The site on the ubiquinol-cytochrome c reductase iron-sulfur subunit posed a problem of mixed chemistry. It consisted largely of loops, where nonpolar side chains lay among histidines, cysteines and exposed peptide groups. A binder had to cover nonpolar surface while providing partners for the polar atoms it buried.

Target sequence: MDIAAVERGQSIKVMWRGKPVFIRNRTDKEIEEAKAVDLSDLRDPQTDDERTKPGHEQWLVMVGVCTHLGCVPLGEAGDFGGWFCPCHGSHYDTAGRIRKGPAPLNLEVPDYQFISDDRILVG

Starting minibinder: SKEEFNFYAKQNANYYDKYEKAKENGEGDKYLYLMIKVLLKMMSDEDLLLTLYLMLEKGGFSEAEKEVIREAIEYLESQ

In the starting model, binder helix 1 lay against target Leu74, Phe84 and the histidines, helix 2 covered target Pro86, and helix 3 ran along target residues 68–72. All structures were generated by modelling, and all binding effects were predicted from them rather than measured. Each step changed one binder residue in the parent, the best design up to that point.

## Step 1: Position 51

The change p.Thr51Gly was predicted to weaken binding. In helix 3, Thr51 had packed against target Cys71 and hydrogen-bonded to the backbone of target Val72. The glycine variant could not be placed with confidence, so its contacts offered no explanation, and the starting design remained the parent.

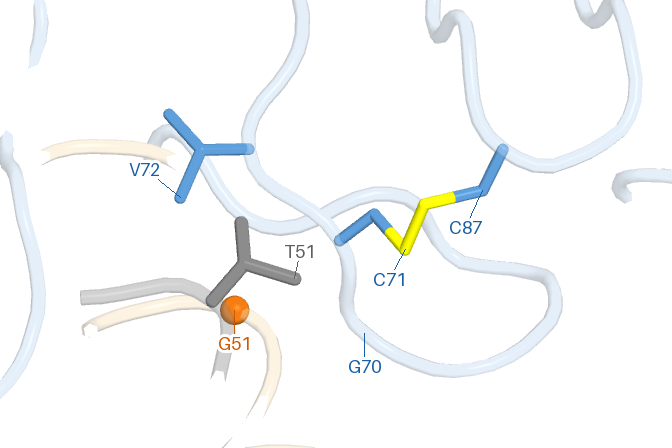
The p.Thr51Gly change near target Gly70, Cys71, Val72 and Cys87, with the old side chain gray, the new one orange and target residues blue. In every panel, a dashed line is a polar contact in that particular model; a bond that most other predictions lack is treated as absent in the text.

## Step 2: Position 54

The calculation favored p.Leu54Asn. This helix 3 leucine had only grazed the target around Pro20, Val65 and Gly70. Asparagine packed against target Gly70 and hydrogen-bonded to its backbone, probably suiting the exposed peptide group better than a hydrocarbon could. The variant became the parent.

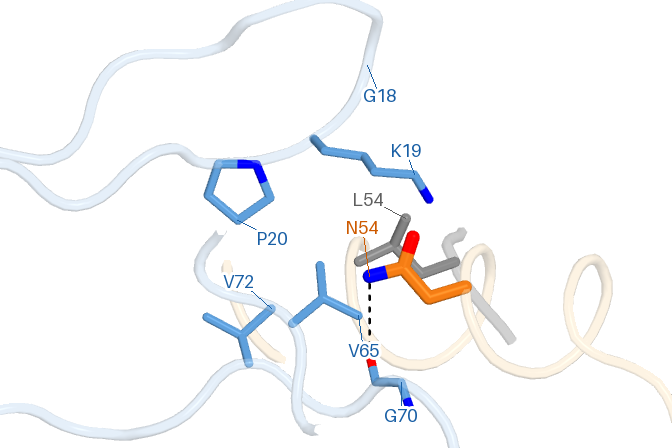
The p.Leu54Asn change with target Pro20, Val65, Gly70 and nearby residues.

## Step 3: Position 35

The change p.Met35Ala was predicted to be deleterious. Met35, in helix 2, had lightly touched target Cys87 and His88, whereas alanine made no persistent contact. The longer side chain may have filled useful space or supported neighboring binder residues, and it was retained.

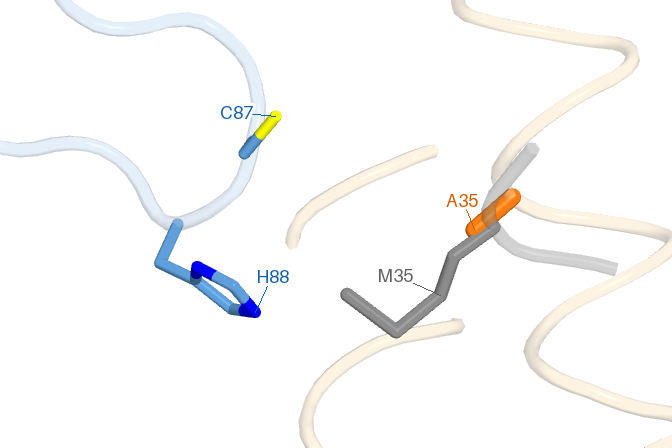
The p.Met35Ala change with target Cys87 and His88.

## Step 4: Position 51

The calculation rated p.Thr51Tyr as roughly neutral. Tyrosine packed on target Gly70, Cys71 and Cys87, and binder Met43 also reached Cys71. However, the hydrogen bond to target Val72 disappeared, as did binder Asn54's hold on Gly70. Added packing apparently offset the lost bonds, and the parent stayed the same.

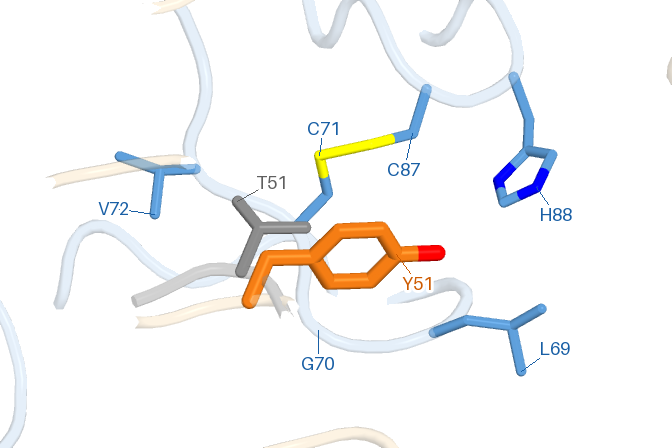
The p.Thr51Tyr change with target residues 69–72, Cys87 and His88.

## Step 5: Position 16

Weaker binding was predicted for p.Tyr16Leu, which was set aside. Tyr16, in helix 1, had packed against target His68 and His88 and hydrogen-bonded to His68. The variant had no reliable binding orientation. Leucine lacked both the flat ring and the hydroxyl, and either could have mattered beside the histidines.

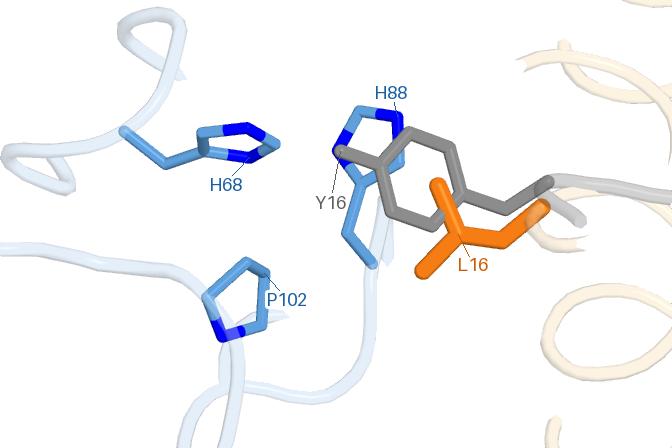
The p.Tyr16Leu change with target His68, His88 and Pro102.

## Step 6: Position 54

The change p.Asn54Thr was strongly disfavored by the calculation. Asparagine had hydrogen-bonded to the target Gly70 backbone, but with threonine the complex was uncertain. Although polar, the shorter, branched side chain may have been unable to reach the same partner. Asn54 stayed.

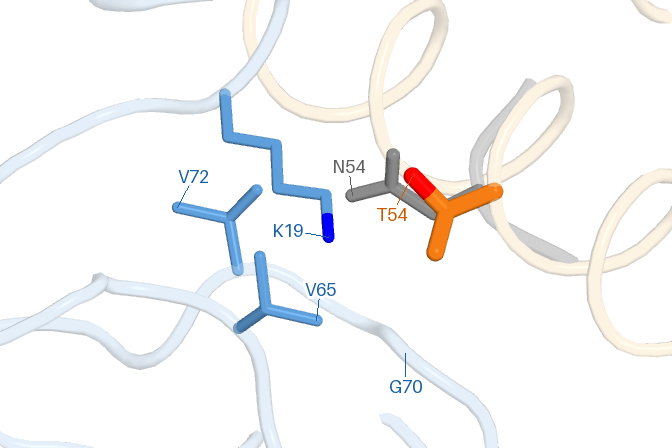
The p.Asn54Thr change with target Lys19, Val65, Gly70 and Val72.

## Step 7: Position 61

The predicted effect of p.Phe61Trp was about neutral. Phe61, in the loop after helix 3, had brushed target Leu69, and the larger tryptophan packed against it. The closer contact brought no clear computed benefit, so phenylalanine was kept.

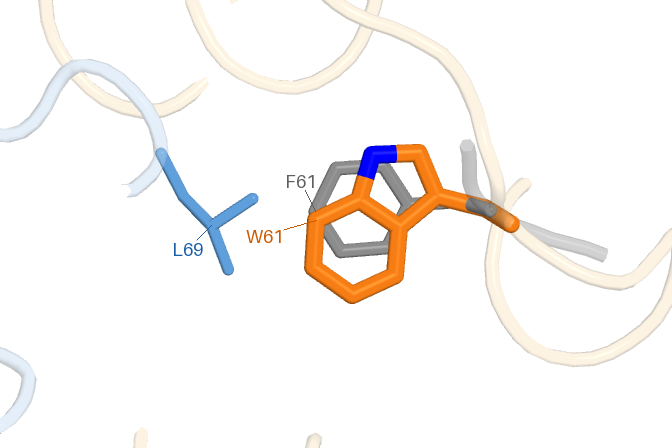
The p.Phe61Trp change with target Leu69.

## Step 8: Position 51

On the current parent, p.Thr51Gly was predicted to strengthen binding greatly. Threonine's packing on target Cys71 and bond to Val72 gave way to faint contact with target Leu69, Gly70 and Cys71. Binder Met55 gained packing on target Cys87, while binder Leu50 left target Met15.

This parent differed from that of step 1 only by Asn54, so the predicted effect of glycine depended on that neighbor. Possibly, once Asn54 anchored helix 3, removing a side chain let the helix settle more comfortably against the loop. Gly51 was carried forward.

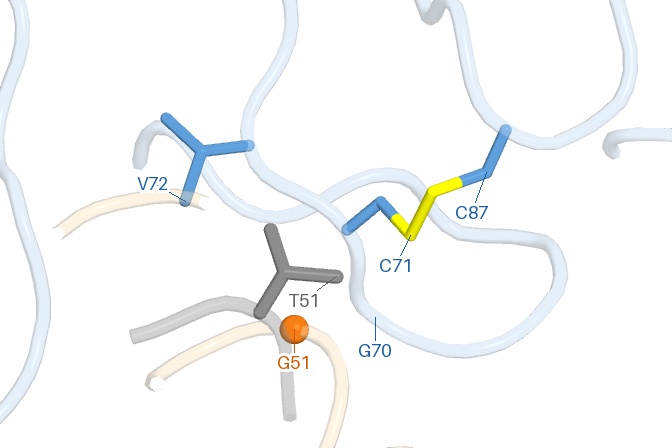
The p.Thr51Gly change with target Gly70, Cys71, Val72 and Cys87.

## Step 9: Position 54

A large loss of binding was predicted for p.Asn54Asp, and it was dropped. Asn54 had kept its bond to target Gly70, whereas the aspartate variant gave no trustworthy complex. Aspartate has a similar shape but is charged and lacks the amide NH₂. Together with the leucine and threonine results, this suggested a need for a neutral hydrogen-bond donor with enough reach.

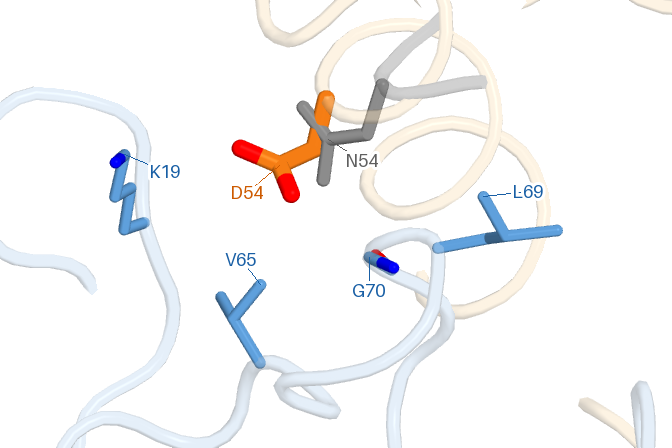
The p.Asn54Asp change with target Lys19, Val65, Leu69 and Gly70.

## Step 10: Position 16

The calculation disfavored p.Tyr16Phe, leaving tyrosine in place. In this parent, Tyr16 had packed on target His88. Phenylalanine added target His68 and Pro102, but binder Phe61 lost its packing on target Leu69. Both replacements at position 16 lacked the hydroxyl, hinting that it mattered, although this parent showed no hydrogen bond from it.

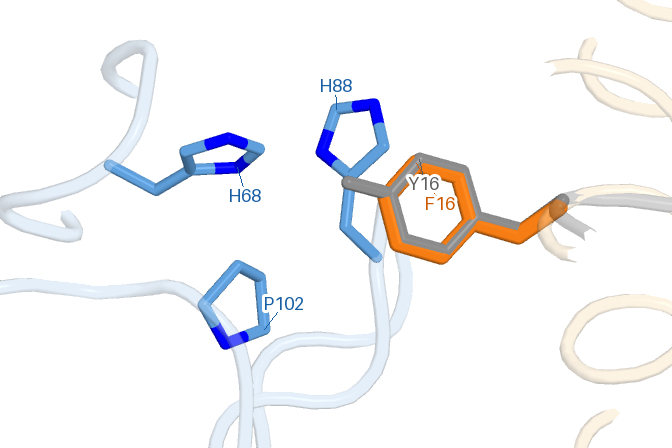
The p.Tyr16Phe change with target His68, His88 and Pro102.

## Step 11: Position 12

The change p.Asn12Leu was predicted to be highly deleterious. Asn12, in helix 1, had hydrogen-bonded to the backbone of target Pro86 in this parent. With leucine, the binder's placement was unresolved. A hydrocarbon probably left that backbone without a polar partner, and the change was discarded.

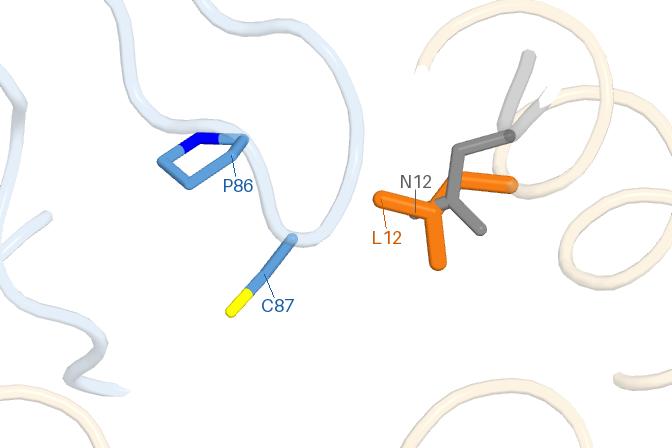
The p.Asn12Leu change with target Pro86 and Cys87.

## Step 12: Position 39

With p.Leu39Val, predicted binding weakened sharply. From helix 2, leucine had covered target Pro86 and Cys87, but valine reached only Cys87. Binder Met55 shifted from target Cys87 to Leu69, binder Met43 gained target Val72, and binder Lys58 bonded to the target His68 backbone. These gains apparently could not make up for poorer coverage of the proline, so Leu39 stayed.

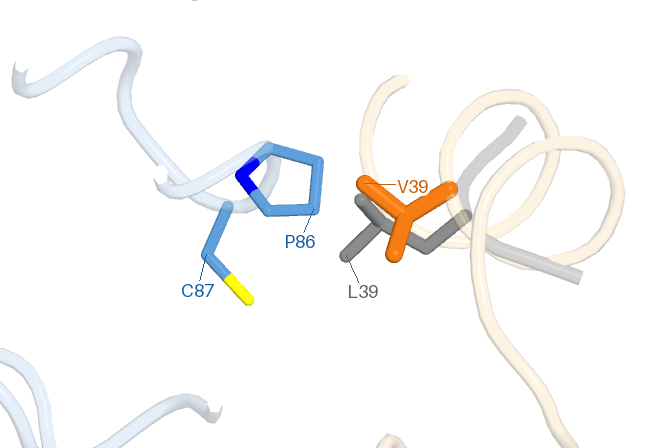
The p.Leu39Val change with target Pro86 and Cys87.

## Step 13: Position 42

The calculation strongly disfavored p.Met42Gln. Met42, also in helix 2, had packed on target Pro86, while the variant lacked a dependable binding mode. Glutamine has similar length, but its polar amide was probably a poor match for the nonpolar proline ring. The parent was unchanged.

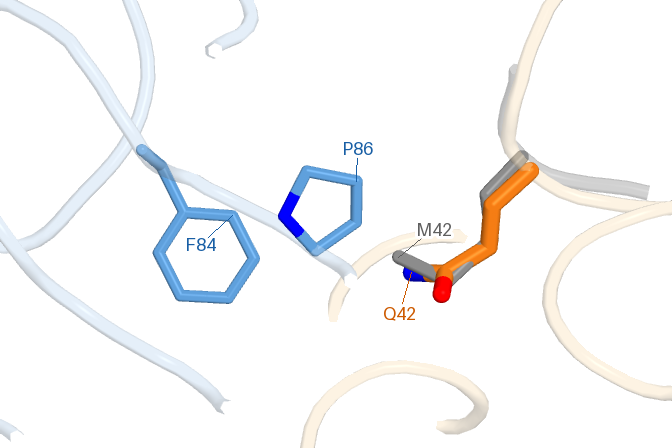
The p.Met42Gln change with target Phe84 and Pro86.

## Step 14: Position 42

The change p.Met42Ser was predicted to weaken binding greatly. Methionine's packing on target Pro86 gave way to an uncertain model. With a short and a long polar residue both faring badly, nonpolar bulk seemed to be the useful property, and Met42 remained.

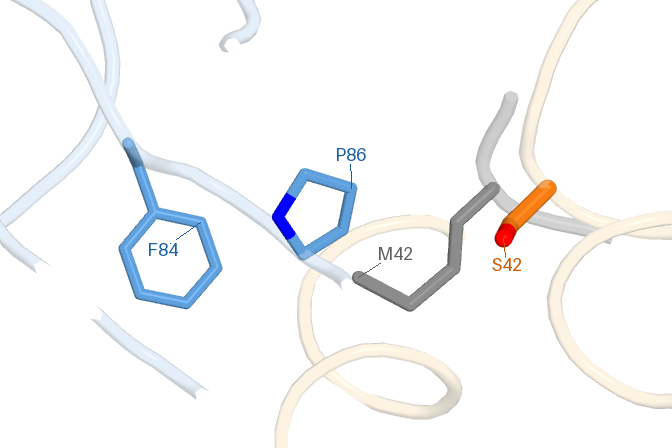
The p.Met42Ser change with target Phe84 and Pro86.

## Step 15: Position 58

A deleterious effect was predicted for p.Lys58Asn, which was not adopted. Lys58, in helix 3, had packed against target Leu69, which asparagine only skimmed. Binder Met55 also lost contact with target Cys87. Lysine's long hydrocarbon stem probably covered the leucine better than a short amide could.

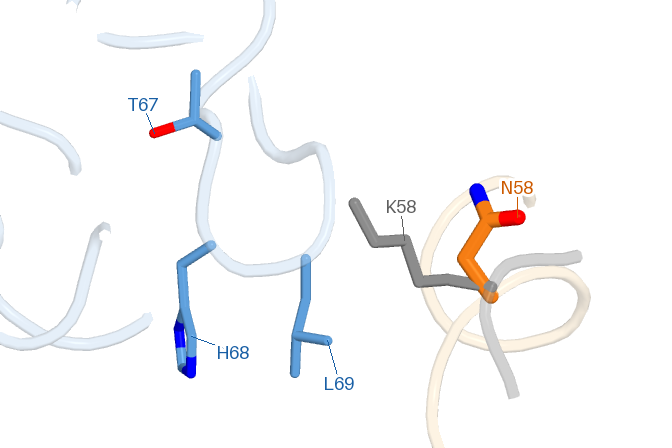
The p.Lys58Asn change with target Thr67, His68 and Leu69.

## Step 16: Position 12

The change p.Asn12Gln was predicted to be beneficial and was kept. The backbone hydrogen bond moved from target Pro86 to Cys87, while binder Met55 stopped packing on Cys87. Unlike leucine, glutamine preserved the amide, and its extra methylene may have allowed better bonding geometry.

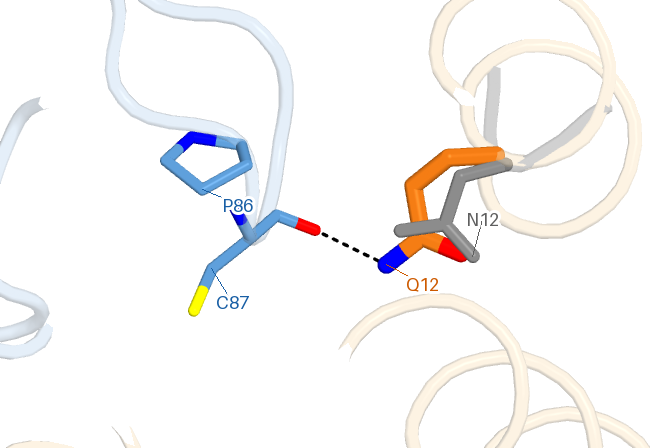
The p.Asn12Gln change with target Pro86 and Cys87.

## The resulting design and the target's preferences

The best design carried p.Asn12Gln/p.Thr51Gly/p.Leu54Asn. It had a confidently modelled interface and was predicted to bind far more strongly than the starting design.

Final minibinder: SKEEFNFYAKQQANYYDKYEKAKENGEGDKYLYLMIKVLLKMMSDEDLLLGLYNMLEKGGFSEAEKEVIREAIEYLESQ

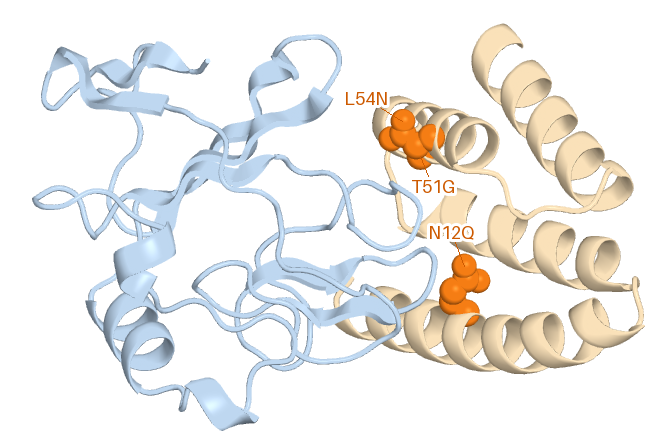
The whole final complex, with the target pale blue, the binder pale orange and side chains that differ from the start as orange spheres.

The predictions favored neutral amides facing the target's loop backbone: binder Gln12 at Cys87 and Asn54 at Gly70. They also favored substantial nonpolar side chains, binder Leu39 and Met42, over target Pro86. Tyrosine was preferred at binder position 16 beside target His88, methionine at 35, and lysine at 58, where it finally both packed on target Leu69 and bonded to the His68 backbone. Glycine at 51 was favored only alongside Asn54.

Other contacts in the final model went untested. Binder Phe5 and Ala9 covered target Phe84, binder Asp47 formed a salt bridge with target Lys13, and binder Met43, Leu50 and Met55 packed on target Pro86, Pro20 and Leu69, respectively.

Extra aromatic bulk at binder positions 51 and 61 brought no predicted gain. The calculations argued against leucine at 12 or 54, threonine or aspartate at 54, polar residues at 42, replacing Tyr16 with leucine or phenylalanine, and shortening the side chains at 35, 39 or 58.